User: A phenylalanine with a second one right beside it marks a helix of my target, a transcriptional regulator with an XRE-family HTH domain from Pedobacter.

The target is: MGQTINRFRRNDELIKIVGNNIRRYRKLKGLTIAELSFFTQISEKQIGDYENGKVDTNITMLSILAKHLDKTVAALFEGE

The starting minibinder is: MSLRALPFLERSYARFAAVTRGLPPMSEAERLEQAFQFLRMKARDNGVDASDGEIREVARISRRAEQ

How do they meet?

Model: The binder's first two helices and their connecting loop cover target F38 and F39, along with nearby A34 and E35. All structures and binding changes here are a model's predictions, not observations. Each round is compared with the parent, the best design so far.

User: What does binder M41→A do to binding strength?

Model: Predicted strength falls sharply. M41, in helix 2, lies against target A34, E35 and F38. Alanine probably leaves that space unfilled, and the model finds no reliable pose.

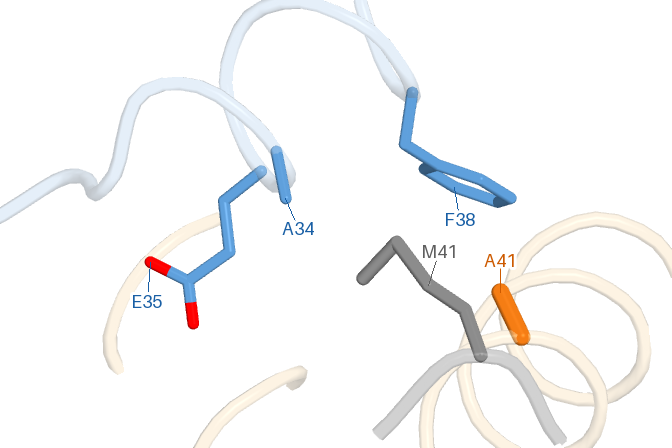
M41→A near target A34, E35 and F38, with the old side chain gray, the new one orange and target residues blue. Each close-up shows one of several predicted models, with close polar atoms joined by dashes; only those that persist from model to model count as bonds in the text.

User: If we swap in L23→F/F38→G, does the binder hold on any differently?

Model: Yes, its predicted hold is far weaker, with no dependable pose. Binder L23 in the loop touches target H68, while binder F38 in helix 2 rests on target E35, F38 and F39. Glycine removes that ring entirely, but the two mutations' effects cannot be separated.

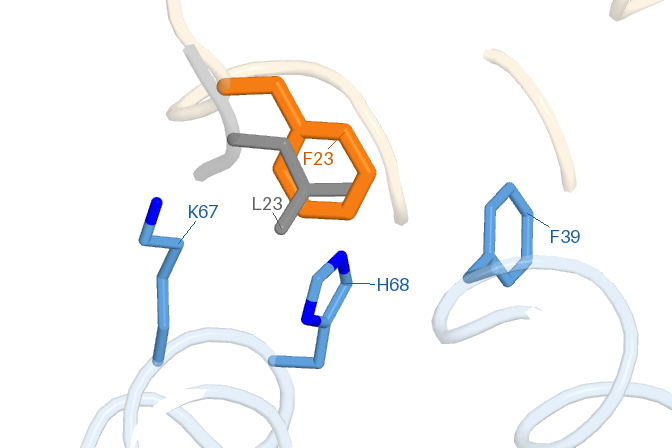
L23→F, laid onto the parent's pose, near target F39, K67 and H68.

User: Does D45→R bind more or less avidly than the parent?

Model: About equally, the model predicts. In helix 2, D45 only grazes target A34. Arginine packs against it and forms a salt bridge with target E44, yet brings no clear gain, so the parent stays.

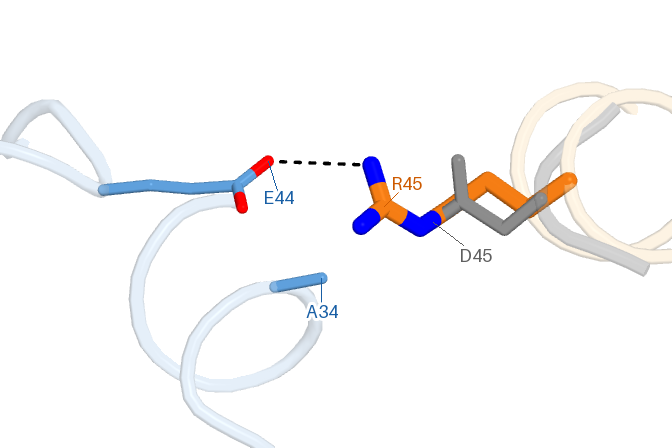
D45→R near target A34 and E44.

User: Would you expect F16→Y to loosen the hold?

Model: No, the predicted hold is about unchanged. Either ring at this helix 1 position leans on target F39, so the hydroxyl seems tolerated. Binder Q34 also picks up target F38, but the mutation is not kept.

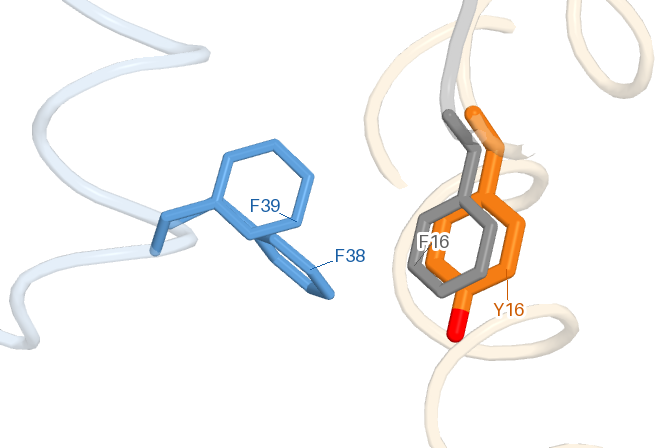
F16→Y near target F38 and F39.

User: What is the impact of F38→V/K42→R?

Model: Computed binding strength drops steeply, and the pose becomes uncertain. Binder K42, in helix 2, forms a salt bridge with target E35. Arginine preserves the charge, whereas valine is much smaller than the ring it replaces. That makes valine the likelier cause, though this round cannot isolate it.

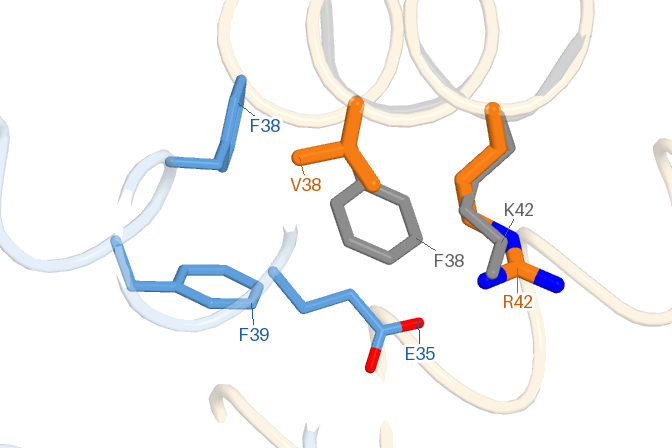
F38→V/K42→R, laid onto the parent's pose, near target E35, F38 and F39.

User: Does R15→Y change the binder's hold?

Model: Yes, it is predicted to weaken, with no trustworthy pose. From helix 1, R15 forms a salt bridge with target E35 and a hydrogen bond to the backbone of target G30. Neutral tyrosine presumably cannot replace that charge pairing.

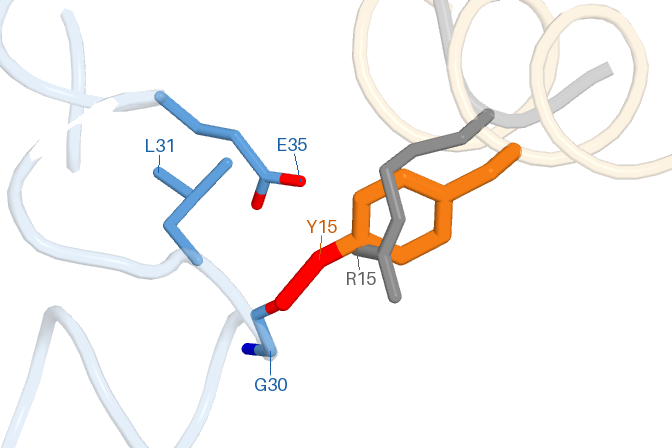
R15→Y near target G30, L31 and E35.

User: Is F38→K more or less avid than the parent?

Model: Far less avid in the prediction, and it has no settled placement. Lysine could in principle pair with target E35, but a flexible, charged chain is probably a poor substitute for a ring against the target's two phenylalanines.

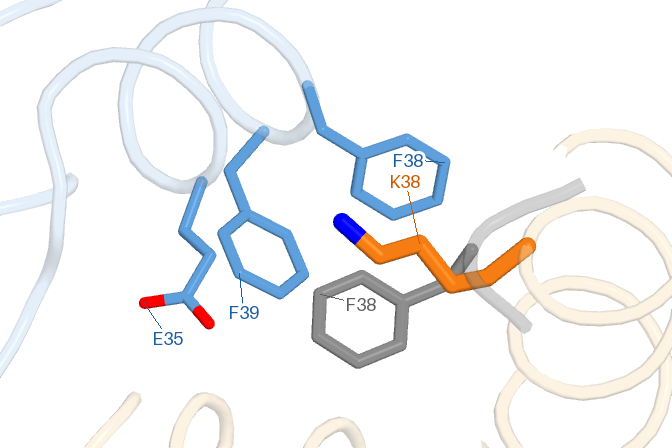
Binder F38→K near target E35, F38 and F39.

User: Should A18→G/T20→V loosen the hold?

Model: No, the predicted hold tightens, and this becomes the parent. Both sit in helix 1. Position 18 makes no lasting target contact before or after, and V20 only brushes target F39, where T20 packs against it. The contacts don't explain the gain, and neither mutation can be credited alone.

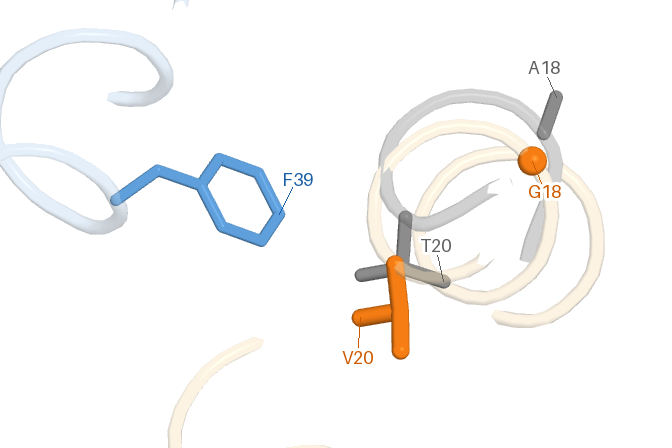
A18→G/T20→V near target F39.

User: How does R15→M/F38→M affect binding strength?

Model: It is predicted to decrease greatly, leaving no reliable pose. The binder gives up both the charge facing target E35 and the ring against target F38 and F39. Methionine is nonpolar but supplies neither feature, and either loss could contribute.

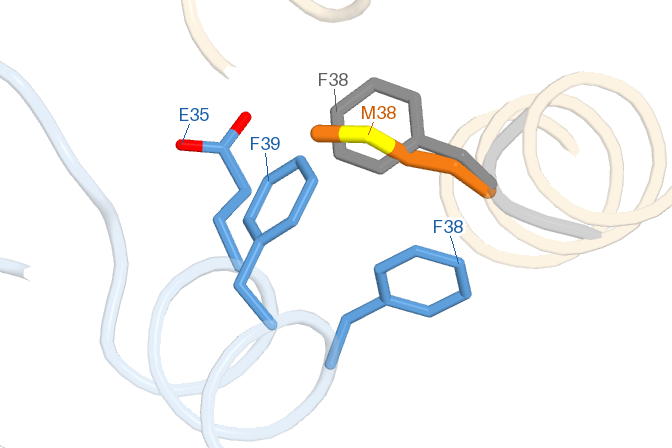
F38→M, laid onto the parent's pose, near target E35, F38 and F39.

User: With V19→D swapped in, does it hold differently?

Model: Yes, the modelled hold weakens and the pose is uncertain. Binder V19, in helix 1, sits against target F39. Pressing a carboxylate onto that nonpolar surface probably costs it favorable contact with water.

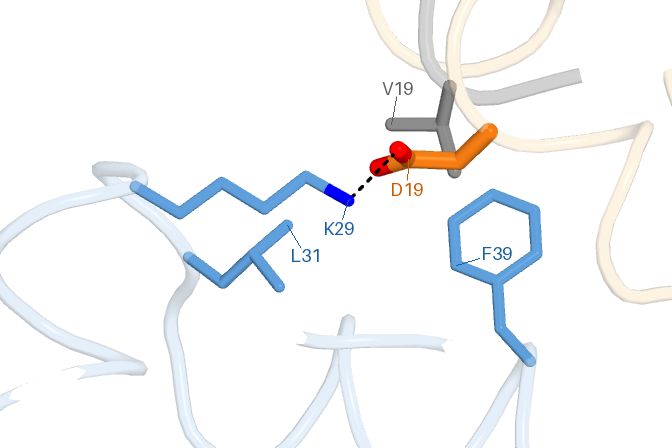
V19→D near target K29, L31 and F39.

User: On the current parent, does D45→R bind more or less avidly?

Model: More avidly, by prediction, and it is carried forward. Arginine again replaces a glancing contact with packing on target A34 and a salt bridge to target E44, a sensible charge match. The same contacts bring no gain before A18→G/T20→V, and they don't explain why this background responds differently.

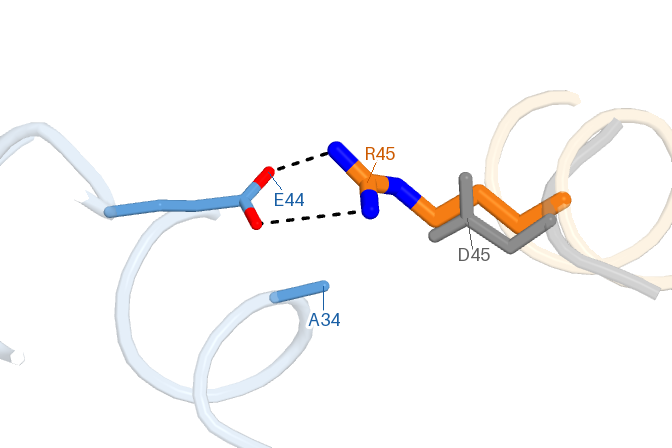
D45→R near target A34 and E44.

User: Would Q34→R loosen the hold?

Model: No, the computed hold stays about the same. Binder Q34, in helix 2, skims target F38, and arginine skims both F38 and F39. Such light contact seems to matter little, and the parent stands.

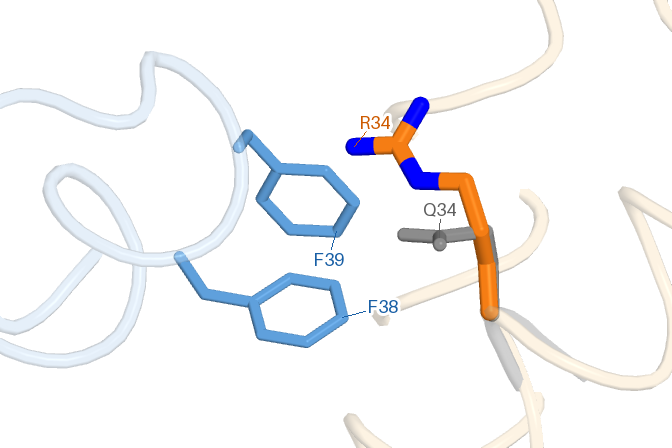
Q34→R near target F38 and F39.

User: What does V19→Y do to binding strength?

Model: Predicted strength decreases. Tyrosine keeps target F39 and reaches target L31 and H68, but binder L23 loses its contact with H68. The larger ring may crowd out its neighbor.

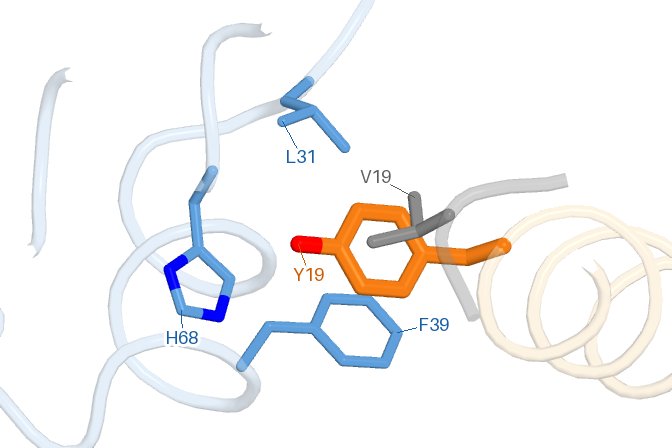
V19→Y near target L31, F39 and H68.

User: Does the V19→W variant hold on any differently?

Model: Yes, it loses some hold in the model. Tryptophan spreads over target K29, L31, F39 and H68, while binder M41 comes away from target F38. As with tyrosine, extra bulk appears to disturb packing elsewhere.

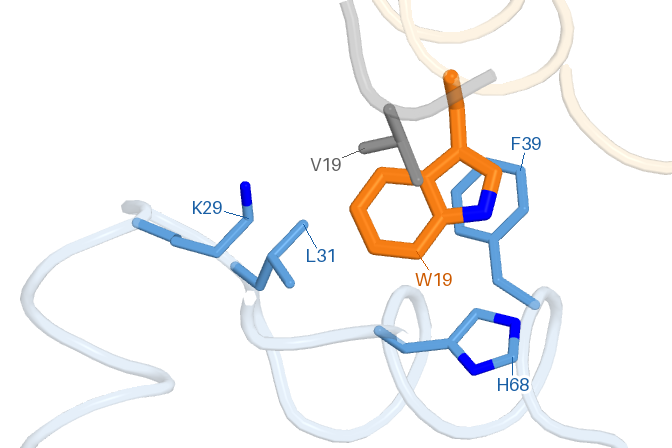
V19→W near target K29, L31, F39 and H68.

User: Does K42→V bind more or less avidly?

Model: Far more avidly, the model predicts, making it the new parent. Valine gives up the salt bridge to target E35 but still packs against that residue, and binder V19 gains target L31. With binder R15 already pairing with E35, a compact side chain here may let the helices settle more snugly.

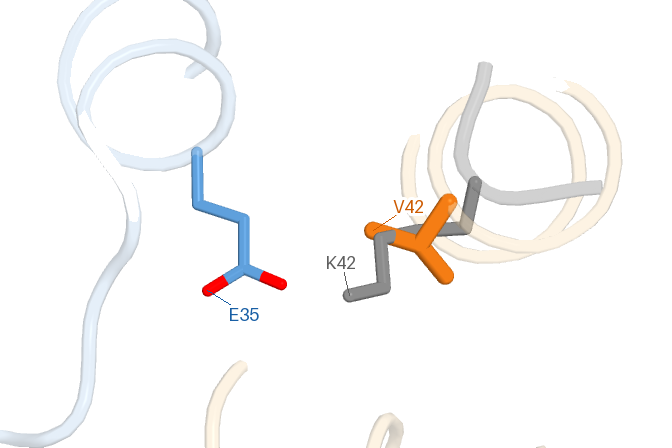
K42→V near target E35.

User: Would you expect V19→T to loosen the hold?

Model: Yes, it is predicted to loosen. Threonine retains target F39 but loses target L31. It resembles valine in size, so its polar hydroxyl is the likely problem. All four substitutions suggest this spot suits something both small and nonpolar.

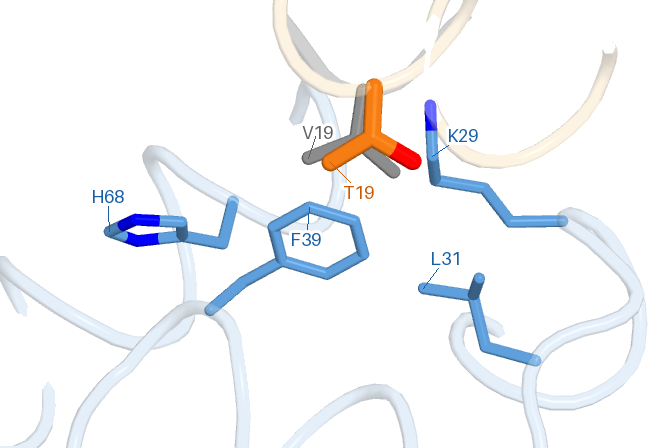
V19→T near target K29, L31, F39 and H68.

User: What is the impact of R15→Y on this parent?

Model: Predicted binding strength falls sharply, again without a dependable pose. Here R15 lies against target L31 and supplies the only salt bridge to target E35, which may explain why the loss is larger than before.

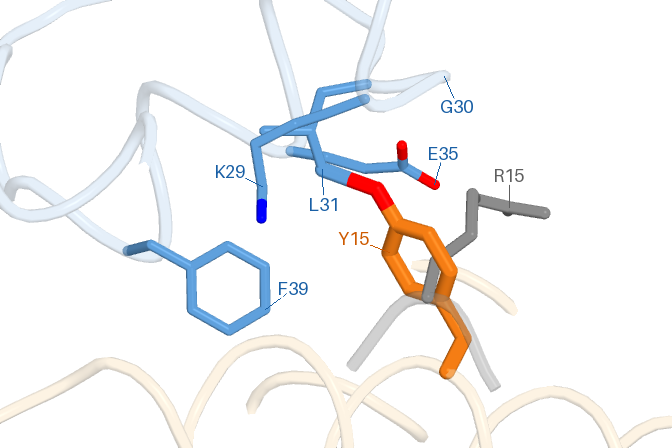
R15→Y near target K29, G30, L31, E35 and F39.

User: If we swap in F38→Y, does the hold change?

Model: Yes, the predicted hold is far weaker. Tyrosine keeps the ring's three target partners and adds a hydrogen bond to E35, while binder R15 regains its bond to the target G30 backbone. However, binder L23 loses target K67, and binder V42 loses target E35. Accommodating the hydroxyl may shift the interface at a cost the new bonds cannot repay.

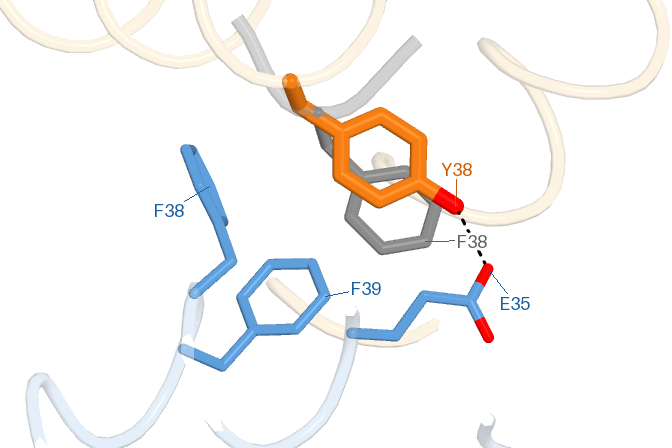
Binder F38→Y near target E35, F38 and F39.

User: Is R11→E/M41→F more or less avid than the parent?

Model: About equally avid in the prediction, so it is not kept. Binder position 11, in helix 1, has no stable target contact with either charge. F41 retains target A34 and F38 but drops E35. Beside the alanine result, this suggests position 41 needs nonpolar bulk, though phenylalanine is not tested alone.

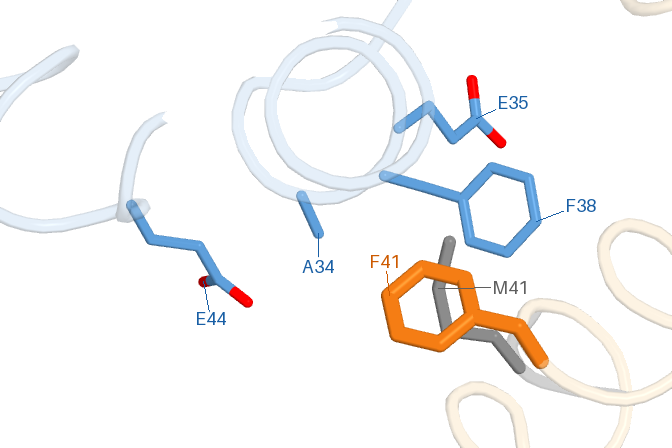
M41→F near target A34, E35, F38 and E44.

User: Which design comes out best, and what does this target want?

Model: The best carries A18→G/T20→V/K42→V/D45→R. It is predicted to bind far better than the start, and its interface is modelled with confidence.

Its sequence is: MSLRALPFLERSYARFAGVVRGLPPMSEAERLEQAFQFLRMVARRNGVDASDGEIREVARISRRAEQ

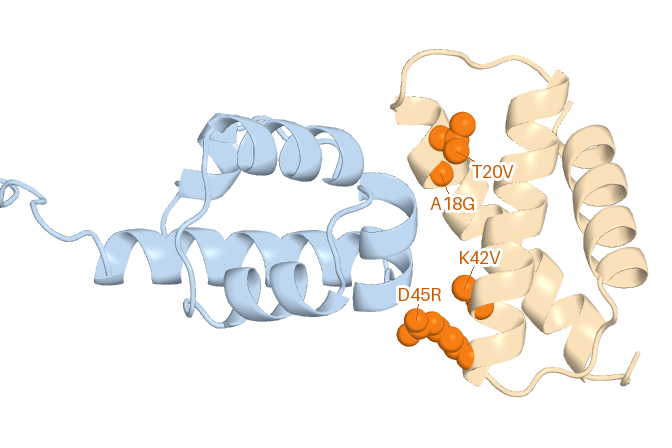
The whole final complex, with the target pale blue, the binder pale orange and side chains that differ from the start as orange spheres.

The predictions favor nonpolar packing around target F38 and F39, flanked by positive charges. On the binder, that means phenylalanine at 38, a bulky nonpolar residue at 41, and small, nonpolar valine at 19 against target L31 and F39. An aromatic ring at 16, Q37 against target F38, and L23 against target K67 and H68 complete the surface.

They also favor binder R15 paired with target E35, and valine over lysine at 42. Binder R45 reaches target E44, though its benefit appears only after A18→G/T20→V, a pair whose own gain is unexplained.

They disfavor removing the charge at binder 15, shrinking 41, putting polar or large residues at 19, and replacing the phenylalanine at 38, even with tyrosine. Added contacts or hydrogen bonds are no guarantee of better predicted binding, especially when existing packing is lost.